Designing an antibody Fv against the iron-sulfur cluster assembly protein CyaY

The target, CyaY from Pseudoalteromonas atlantica: MNDSQYHQLIDDLLINLEEMLDDVEADIDYESASSILTLIFVNGSKIIINKQPPLHQLWVATKFNGHHFNYQDGLWIDERTGVEFWQFMNDAASKQAEVPVSFPRPTE

The starting Fv: VH: QVQLVQSGAEVKKPGASVKVSCKASGYGSTSYAIHWVRQAPGQGLEWMGYIIMYVGRTKYNEKFKGKATMTSDTSASTAYMELSSLRSDDTAVYYCARVGIGGHYFFYWGQGTTVTVSS VL: DIVMTQSPSTLSASVGDRVTITCKASQSIDDDLAWYQQKPGKAPKLLISDAKSLQSGVPSRFSGSGSGTEFTLTISSLQPDDFATYFCQQYYIWLRTFGQGTKLEIK

Structure prediction before any mutation:
């Protein structure tokens, strides 16, 4: 994966996530600044999603931990846990929203 | 509630193989990796690897490559670990485990499967 | 590989005692360390995550401290239910490793 492909993958992922956030029933605000997407929950906690270009990684910081995801065969995976990005986001957002949150997995 | 239920104890002869199962239920039962952890009698815990059930992707501790083979049946929400060419020092309790939500540590554990290899 | 070394291997103590178990990592693991309790015939149970974070439902007499390479688990006033084996685990890298265990026995 070259740098241009990496940036396109993340930019598309962030656009998809923003569109999903507009449709979720839970009260989740977000701020977008260049390559950083910040989710803001009613309890004041945040999830921060950022590029890690030197390693072609996707970085997610939650209230509890930071997680790095690597891209392989259409999936972003955290190698330390084996958790896939969208499943991780369902979990983290549900925990911080204190109500169930489900992001529909992109069909690509 | 998340629950991991393992298959029963096995007694095997040297040179045989054994297949241990771990059925996951509850939230995320097929989307989370199932990790395998070994504990020899009176010994500590050793991480063996994981399988991501819904894609069948594995990651192994190099120590157990060639000894352990991890597979899954997503329709049954079940992970498997097969141990081949059993030796007496493969006698151990084998646990499956899963990370907690948003964490990197094992919050959910199976009850363990005792494998005894004796002549 | 990151080697985790626990001390002592066995600890004899009485109800009411304050006990401390140590775990040393062969390199810095920041605070990516968990403590587990295991009773005979049972699976390990998570007590403490991220070196210091007590899990819900774990008694407040348990505490964790440390960062980098040296970590401690402390039980401030030992209870009968606390006689078990304790393990530390690092998850700083994908190749997870455990300490060899500390068996806490009644004196």
């Amino acid at each position: 994966m070259n740098d241009s492909q990496y940036h396109q993958l993340i930019d598309d992922l962030l656009i998809n996530l923003e569109e999903m956030l507009d449709d979720v029933e839970a009260d989740i605000d977000y701020e977008s600044a260049s390559s950083i997407l910040t989710l803001i929950f009613v309890n004041g906690s945040k999830i921060i999603i950022n590029k890690q270009p030197p390693l072609h990684q996707l970085w997610v910081a939650t209230k509890f931990n930071g997680h790095h995801f690597n891209y392989q065969d259409g999936l972003w995976i955290d190698e330390r846990t084996g958790v896939e990005f969208w499943q991780f986001m369902n979990d983290a957002a549900s925990k911080q929203a204190e109500v169930p949150v489900s992001f529909p997995r992109p069909t690509e | 509630q998340v629950q991991l239920v393992q298959s029963g104890a096995e007694v095997k002869k040297p040179g045989a193989s054994v297949k241990v199962s771990c059925k996951a239920s509850g939230y995320g039962s097929t989307s989370y990796a199932i990790h395998w952890v070994r504990q020899a009698p009176g010994q500590g815990l050793e991480w063996m690897g994981y399988i991501i059930m819904y894609v069948g992707r594995t990651k192994y501790n190099e120590k157990f490559k060639g000894k352990a083979t991890m597979t899954s049946d997503t329709s049954a929400s079940t992970a498997y670990m097969e141990l081949s060419s059993l030796r007496s020092d493969d006698t151990a309790v084998y646990y499956c485990a899963r990370v907690g939500i948003g964490g990197h540590y094992f919050f959910y554990w199976g009850q363990g499967t005792t494998v005894t290899v004796s002549s | 590989d990151i080697v985790m070394t626990q001390s002592p291997s066995t600890l004899s103590a009485s109800v009411g005692d304050r006990v401390t178990i140590t775990c040393k990592a062969s390199q810095s693991i920041d605070d990516d360390l968990a403590w587990y309790q295991q009773k005979p015939g049972k699976a390990p149970k998570l007590l403490i995550s991220d070196a210091k974070s007590l899990q819900s439902g774990v008694p407040s007499r348990f505490s964790g401290s440390g960062s980098g390479t040296e970590f401690t688990l402390t039980i401030s006033s030992l209870q009968p239910d606390d006689f078990a084996t304790y393990f530390c685990q690092q998850y700083y890298i994908w190749l997870r490793t455990f300490g060899q265990g500390t068996k806490l026995e009644i004196k």

The Fv sits over the target loop from E79 to V83, reaching strand residues H67, L75 and I77 and a helix bearing Q87, D91 and K95. Antibody residues are always marked heavy-chain or light-chain, and unmarked residues belong to CyaY. Numbering is sequential along each chain and follows no antibody scheme.

Every structure and outcome here is predicted; none is measured. Each variant is built on and compared with the working design, the best so far.

Q: What does light-chain R96D do in CDR-L3?

A: It is predicted to weaken binding. The arginine hydrogen-bonds to the backbone of R80, whereas aspartate makes no lasting contact, probably because it is short and cannot donate that bond.

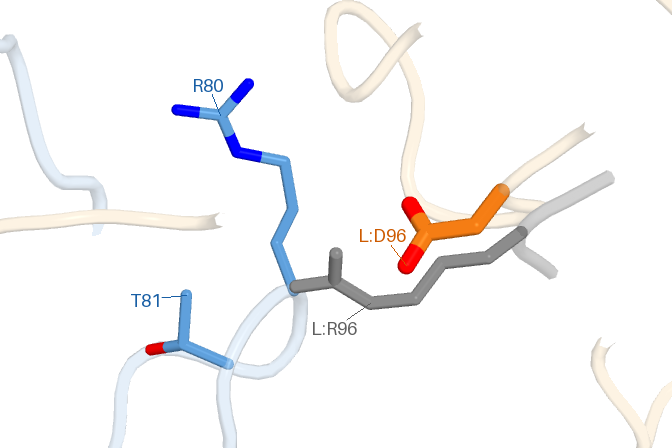
Light-chain R96D beside R80 and T81, with the old side chain gray, the new one orange and target residues blue. In every panel, a dashed line is a polar contact in that particular model; a bond that most other predictions lack is treated as absent in the text.

Q: How does heavy-chain G102L fare in CDR-H3?

A: It is far superior by the score and becomes the working design. Glycine offers only backbone hydrogen bonds to N65 and H67. Leucine keeps the first and nestles against F64, F88, D91, A92 and K95. Covering this largely nonpolar patch between loop and helix likely explains the gain.

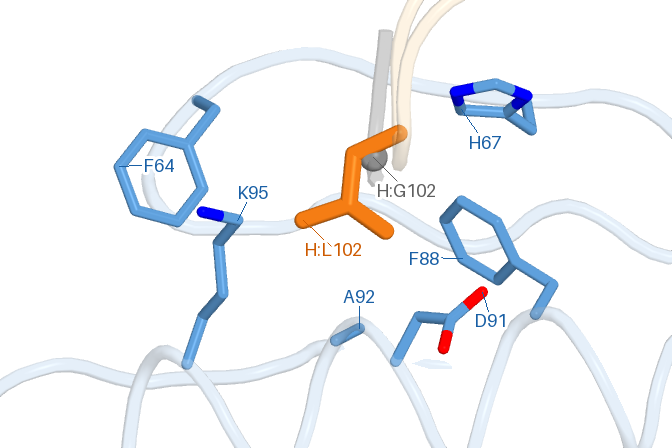
Heavy-chain G102L among F64, H67, F88, D91, A92 and K95.

Q: What about its neighbor, heavy-chain G103Q?

A: This is predicted to strengthen binding slightly and is kept. Glycine grazes N65, H67 and T81, and glutamine grazes only T81, so the contacts do not explain the gain.

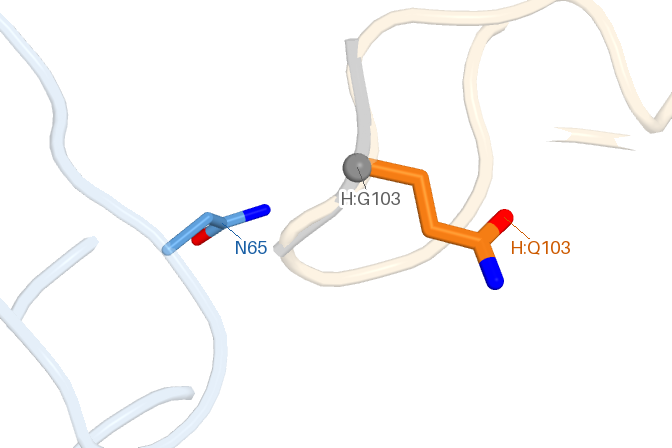
Heavy-chain G103Q near N65.

Q: What follows from heavy-chain Y32M + H104D with light-chain I93D + W94Y?

A: The variant is far inferior by the score, and its pose is unreliable. It removes three rings from the interface: heavy-chain Y32 against V83 and Q87, heavy-chain H104 against H67, R80 and T81, and light-chain W94 against E79 and R80. Light-chain I93 only brushes R80. Lost packing is a plausible cause, but no single replacement can be blamed.

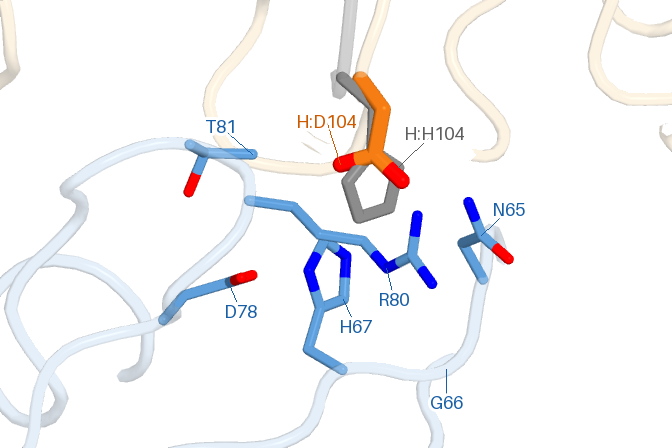
Heavy-chain H104D with H67, D78, R80 and T81.

Q: How does light-chain Y92L compare?

A: It is about level by the score and is not kept. Tyrosine and leucine both merely skim R80, suggesting that the ring contributes little.

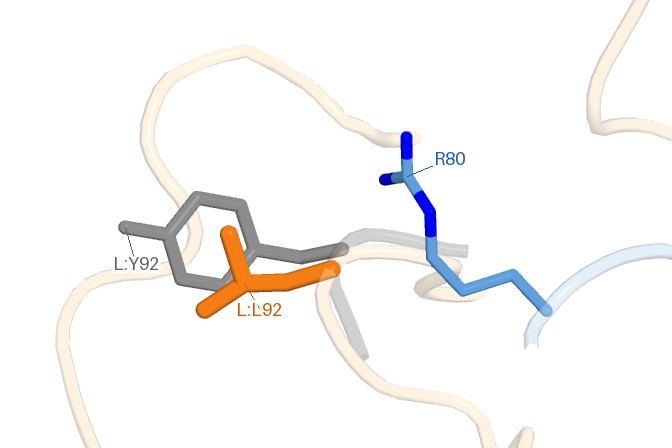
Light-chain Y92L beside R80.

Q: What comes of heavy-chain H35Q + H104Y with light-chain W94K?

A: Predicted binding is essentially unchanged, and the working design stands. Glutamine gives up the histidine's packing and hydrogen bond with T81. Tyrosine hydrogen-bonds to H67 and D78 in place of H67 and R80, while lysine gains a salt bridge to E79 but loses packing on R80. Gains and losses may cancel.

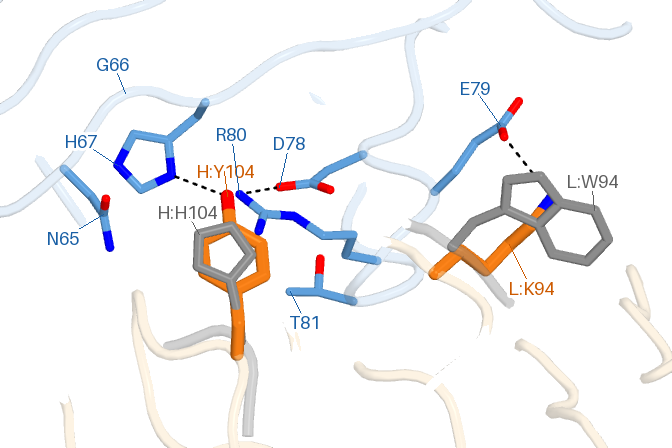
Heavy-chain H104Y and light-chain W94K with H67, D78, E79, R80 and T81.

Q: Where does heavy-chain R57Y + H104F with light-chain I93T lead?

A: The variant is slightly superior by the score, and all three replacements carry forward. Tyrosine trades arginine's bonds to the Q72 and D73 backbone for packing on Q72 and I77 and a hydrogen bond to E79. Phenylalanine loses histidine's hydrogen bonds but lies against N65, H67, R80 and T81. Threonine, like isoleucine, hardly reaches R80. Aromatic packing may help, though the credit cannot be divided.

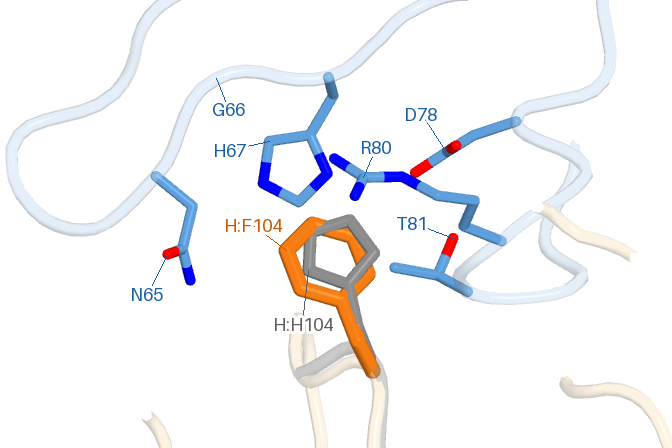
Heavy-chain H104F with N65, H67, R80 and T81.

Q: What is the effect of light-chain W94R?

A: It is predicted to weaken binding greatly. Tryptophan rests on E79, while arginine contacts E79 and R80 and even forms a salt bridge with E79. Elsewhere, light-chain Y91 loses its backbone bond to R80, and heavy-chain Y32 comes off V83. An exposed charge pair may not repay such disturbance.

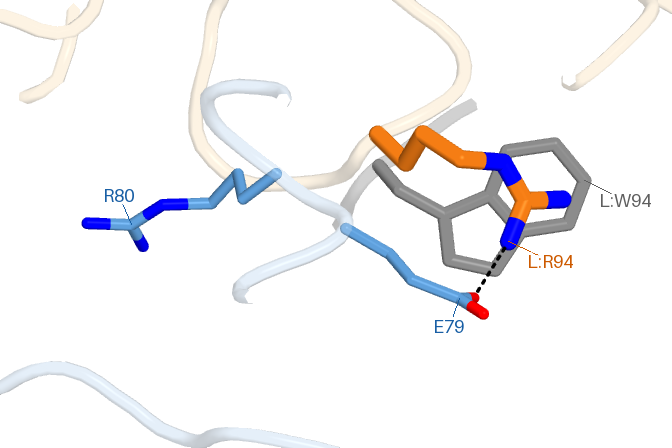
Light-chain W94R beside E79 and R80.

Q: How does heavy-chain A33G + I52V + Q103G with light-chain Y92L fare?

A: It roughly ties by the score and is set aside. Heavy-chain G33 keeps the backbone bond to G82 without alanine's packing, valine still meets I77 and G82, and leucine retains the backbone bond to R80. Heavy-chain 103 stays peripheral. The main contacts survive, which may explain the tie.

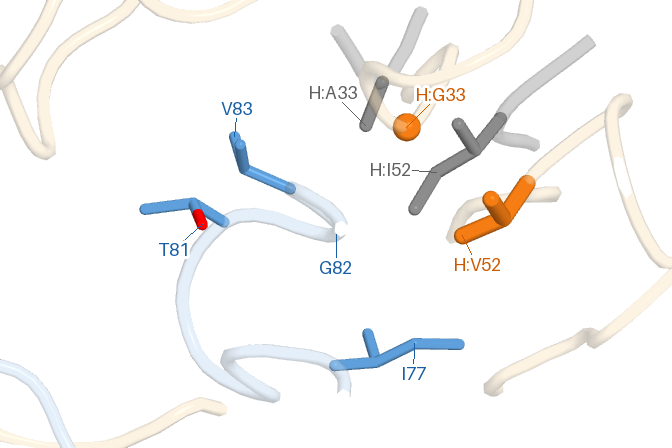
Heavy-chain A33G + I52V with I77, T81, G82 and V83.

Q: What does heavy-chain Q103L do?

A: By the score, it is far inferior. Glutamine only brushes N65 and T81, but leucine engages Q87, F88 and D91. The pose shifts, and heavy-chain Y27 loses its hydrogen bonds to Q87 and D91. The new leucine may compete for the helix surface that heavy-chain L102 already covers.

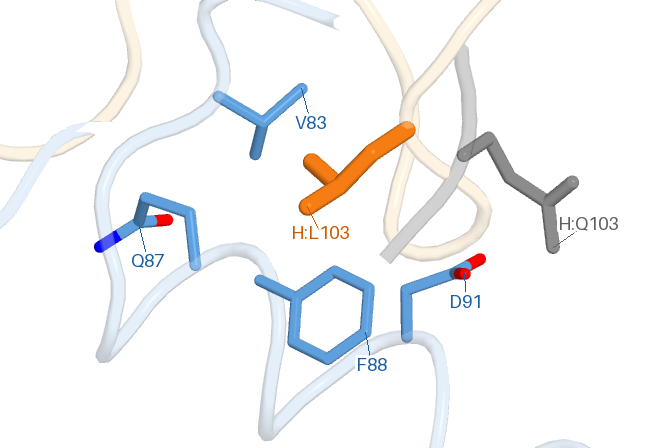
Heavy-chain Q103L with V83, Q87, F88 and D91, the old binder overlaid on the new pose.

Q: What about heavy-chain A33T + V55I + L102W with light-chain Y92W?

A: This is predicted to weaken binding sharply, and no dependable pose emerges. Every replacement adds bulk: heavy-chain A33 lies against G82, heavy-chain V55 against L75 and E84, heavy-chain L102 against the helix, and light-chain Y92 beside R80. Crowding is plausible, but its source is not isolated.

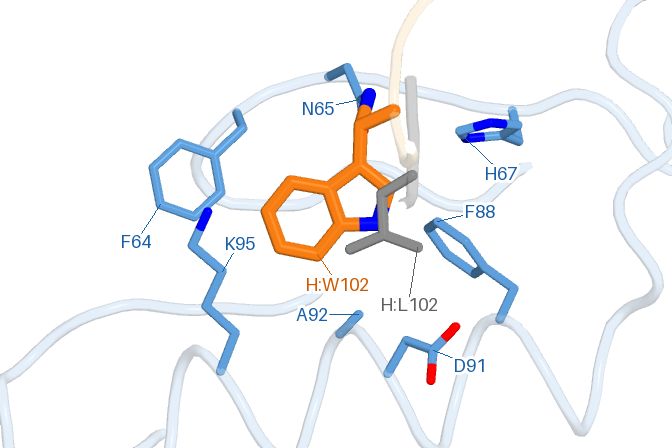
Heavy-chain L102W with F64, F88, D91, A92 and K95.

Q: How does heavy-chain F104Y compare?

A: It is inferior by the score. The added hydroxyl comes with hydrogen bonds to H67 and the G66 backbone, but the ring stops packing on N65, and heavy-chain Y32 stops packing on D91. The new bonds perhaps fail to offset that loss and the cost of stripping water from the hydroxyl.

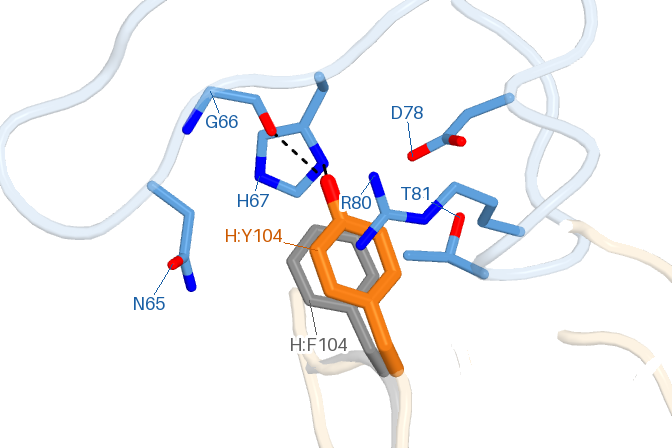
Heavy-chain F104Y with N65, G66, H67, R80 and T81.

Q: What results from heavy-chain S29A + S31T + I52V?

A: Predicted binding hardly moves, so nothing is kept. Heavy-chain 29 makes no steady contact either way, and threonine meets Q87 as serine does. Valine keeps G82 but loses I77. These conservative replacements appear tolerated together.

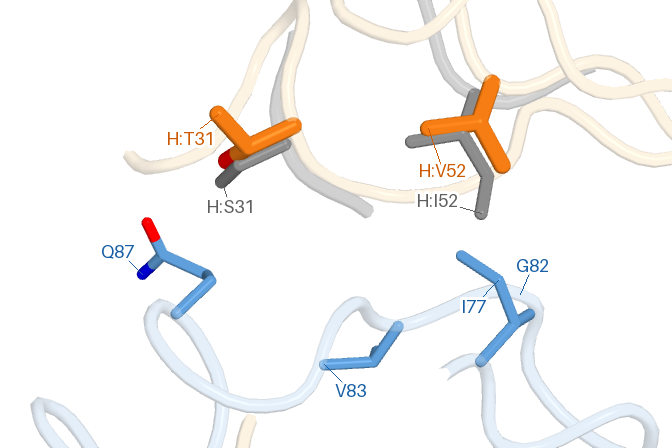
Heavy-chain S31T + I52V with I77, G82, V83 and Q87.

Q: What happens with heavy-chain S31L + I52Y + F104E and light-chain Y91Q?

A: The variant is far inferior by the score and cannot be placed with confidence. Larger side chains replace the serine at Q87 and the isoleucine at I77 and G82, an acid replaces the ring against H67 and R80, and the tyrosine whose backbone bonds to R80 is changed. Any of these could contribute.

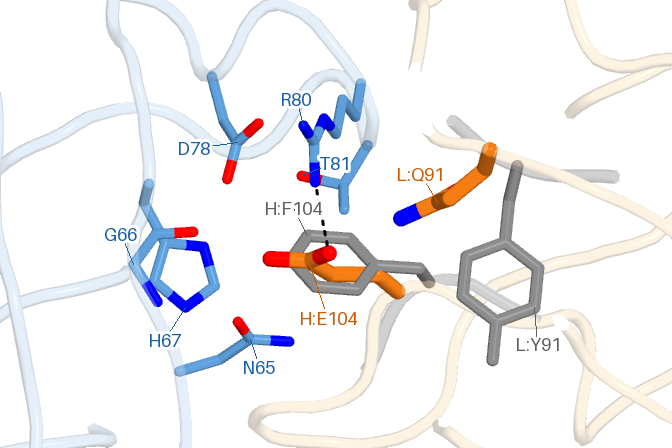
Heavy-chain F104E and light-chain Y91Q with H67, D78, R80 and T81.

Q: What does heavy-chain A33S do?

A: It is predicted to weaken binding greatly, leaving the pose uncertain. Alanine presses against G82, with a hydrogen bond joining their backbones. So close an approach may leave no room for even a hydroxyl, which fits the tolerated variant with glycine here and the poor one with threonine.

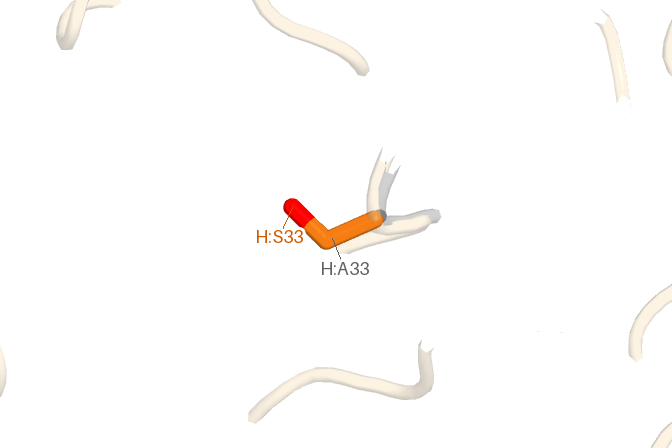
Heavy-chain A33S, with the old binder overlaid on the new pose and no target residues drawn.

Q: How does heavy-chain A33G + V55N + Q103K with light-chain Y92L fare?

A: It is about even by the score and is not adopted. Asparagine keeps valine's contact with L75, loses E84, and hydrogen-bonds to the Q72 and D73 backbone. Glycine and leucine preserve their backbone bonds, and lysine only grazes T81. Light-chain Y91 loses its bond to R80 and light-chain W94 its packing on E79, possibly offsetting the gains.

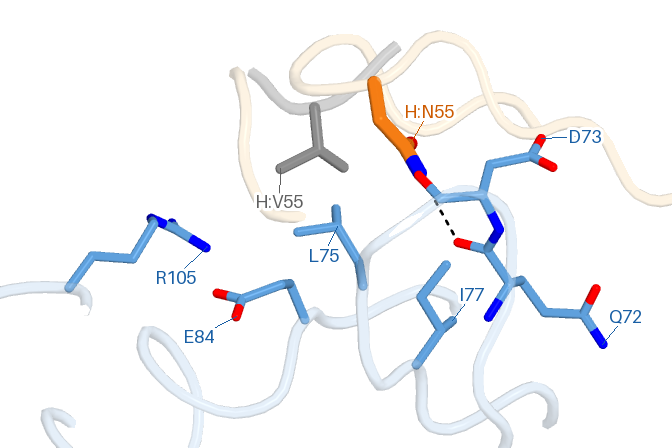
Heavy-chain V55N with Q72, D73, L75 and E84.

Q: What follows from heavy-chain Y27K + Y57N with light-chain Y92W?

A: The score marks it as far inferior. Lysine loses the tyrosine's hydrogen bonds to Q87 and D91. Asparagine still touches I77 and bonds to the Q72 backbone but drops the bond to E79, and with tryptophan the backbone bond to R80 disappears. Releasing the helix may matter, though the effects are not separated.

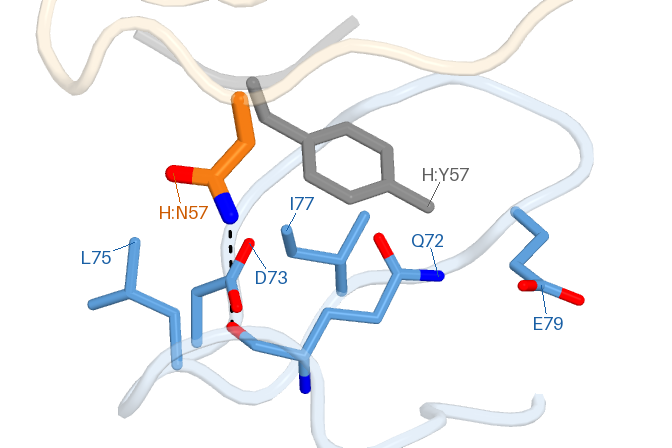
Heavy-chain Y57N with Q72, I77 and E79.

Q: What about heavy-chain I52V + T58A + Q103A?

A: Predicted binding stays much the same, and the working design is retained. Valine meets I77 and G82 as isoleucine does, heavy-chain 58 has no steady contact before or after, and heavy-chain A103 just skims T81. The trimmed atoms seem dispensable here.

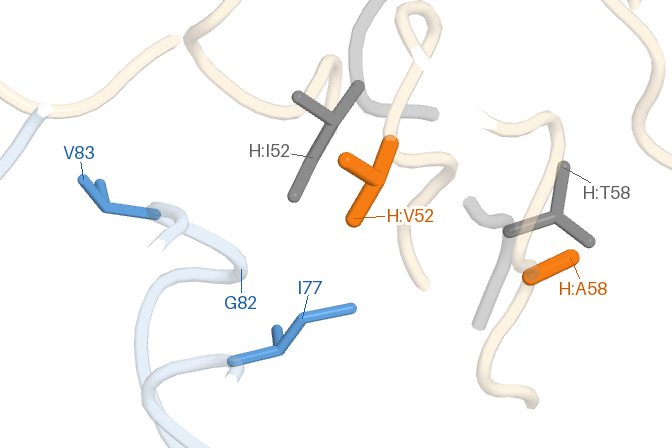
Heavy-chain I52V + T58A with I77, G82 and V83.

Q: What comes of heavy-chain A33G + Y54L + V55N with light-chain Y92L?

A: It is predicted to strengthen binding and becomes the working design. Heavy-chain Y54 scarcely reaches R105, whereas its leucine replacement packs against L75, E84 and R105. Asparagine again bonds to the Q72 and D73 backbone, and the other two positions keep their backbone bonds to G82 and R80. The earlier tie sharing three of these replacements points to heavy-chain Y54L, but that variant also carries heavy-chain Q103K, so the cause is not isolated.

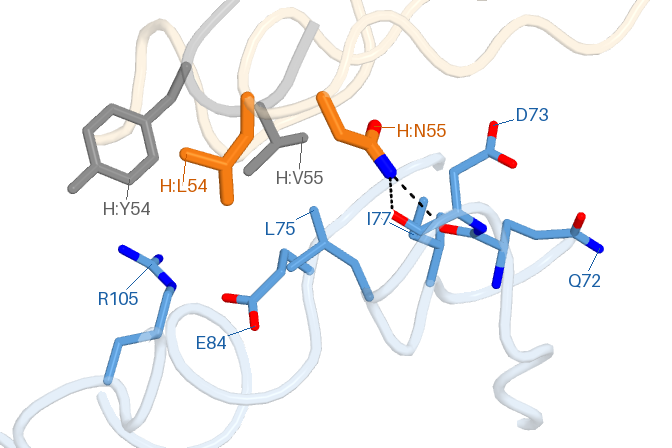
Heavy-chain Y54L + V55N with Q72, D73, L75, E84 and R105.

The best design overall carries heavy-chain A33G + Y54L + V55N + R57Y + G102L + G103Q + H104F and light-chain Y92L + I93T. It is far superior to the start by the score, and its interface is predicted with confidence.

Its sequence: VH: QVQLVQSGAEVKKPGASVKVSCKASGYGSTSYGIHWVRQAPGQGLEWMGYIIMLNGYTKYNEKFKGKATMTSDTSASTAYMELSSLRSDDTAVYYCARVGILQFYFFYWGQGTTVTVSS VL: DIVMTQSPSTLSASVGDRVTITCKASQSIDDDLAWYQQKPGKAPKLLISDAKSLQSGVPSRFSGSGSGTEFTLTISSLQPDDFATYFCQQYLTWLRTFGQGTKLEIK

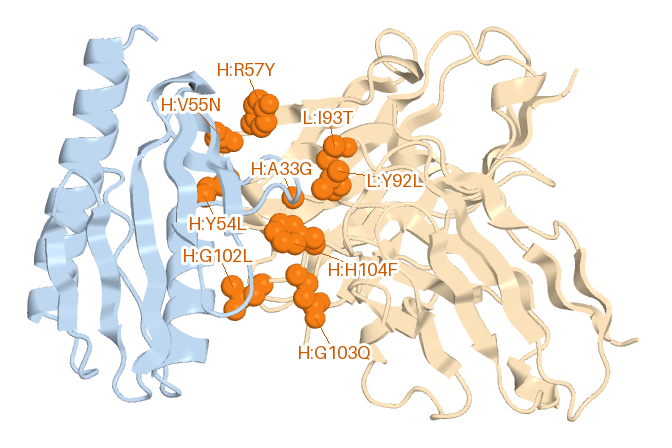
The final complex, with CyaY pale blue, the Fv pale orange and side chains that differ from the start as orange spheres.

The predictions most clearly favor leucine at heavy-chain 102, covering the patch around F64, F88 and A92. Along the same helix, they favor retaining the tyrosines at heavy-chain 27 and 32, which contact Q87 and D91.

Around the loop from E79 to G82, they favor phenylalanine over tyrosine at heavy-chain 104, tryptophan at light-chain 94, arginine at light-chain 96, and only alanine or glycine at heavy-chain 33. Light-chain D32 forms a salt bridge with R80 but is untested. Near Q72, L75 and I77, the favored set is a nonpolar heavy-chain L54, a hydrogen-bonding heavy-chain N55 and an aromatic heavy-chain Y57, each supported only in combination.

The predictions argue against serine at heavy-chain 33, leucine at the otherwise tolerant heavy-chain 103, arginine at light-chain 94 and aspartate at light-chain 96. Acids at heavy-chain 104 and tryptophan at heavy-chain 102 are suspect, though never tried alone. On this surface, an extra hydrogen bond or salt bridge is no assurance of stronger predicted binding, especially when existing packing is lost.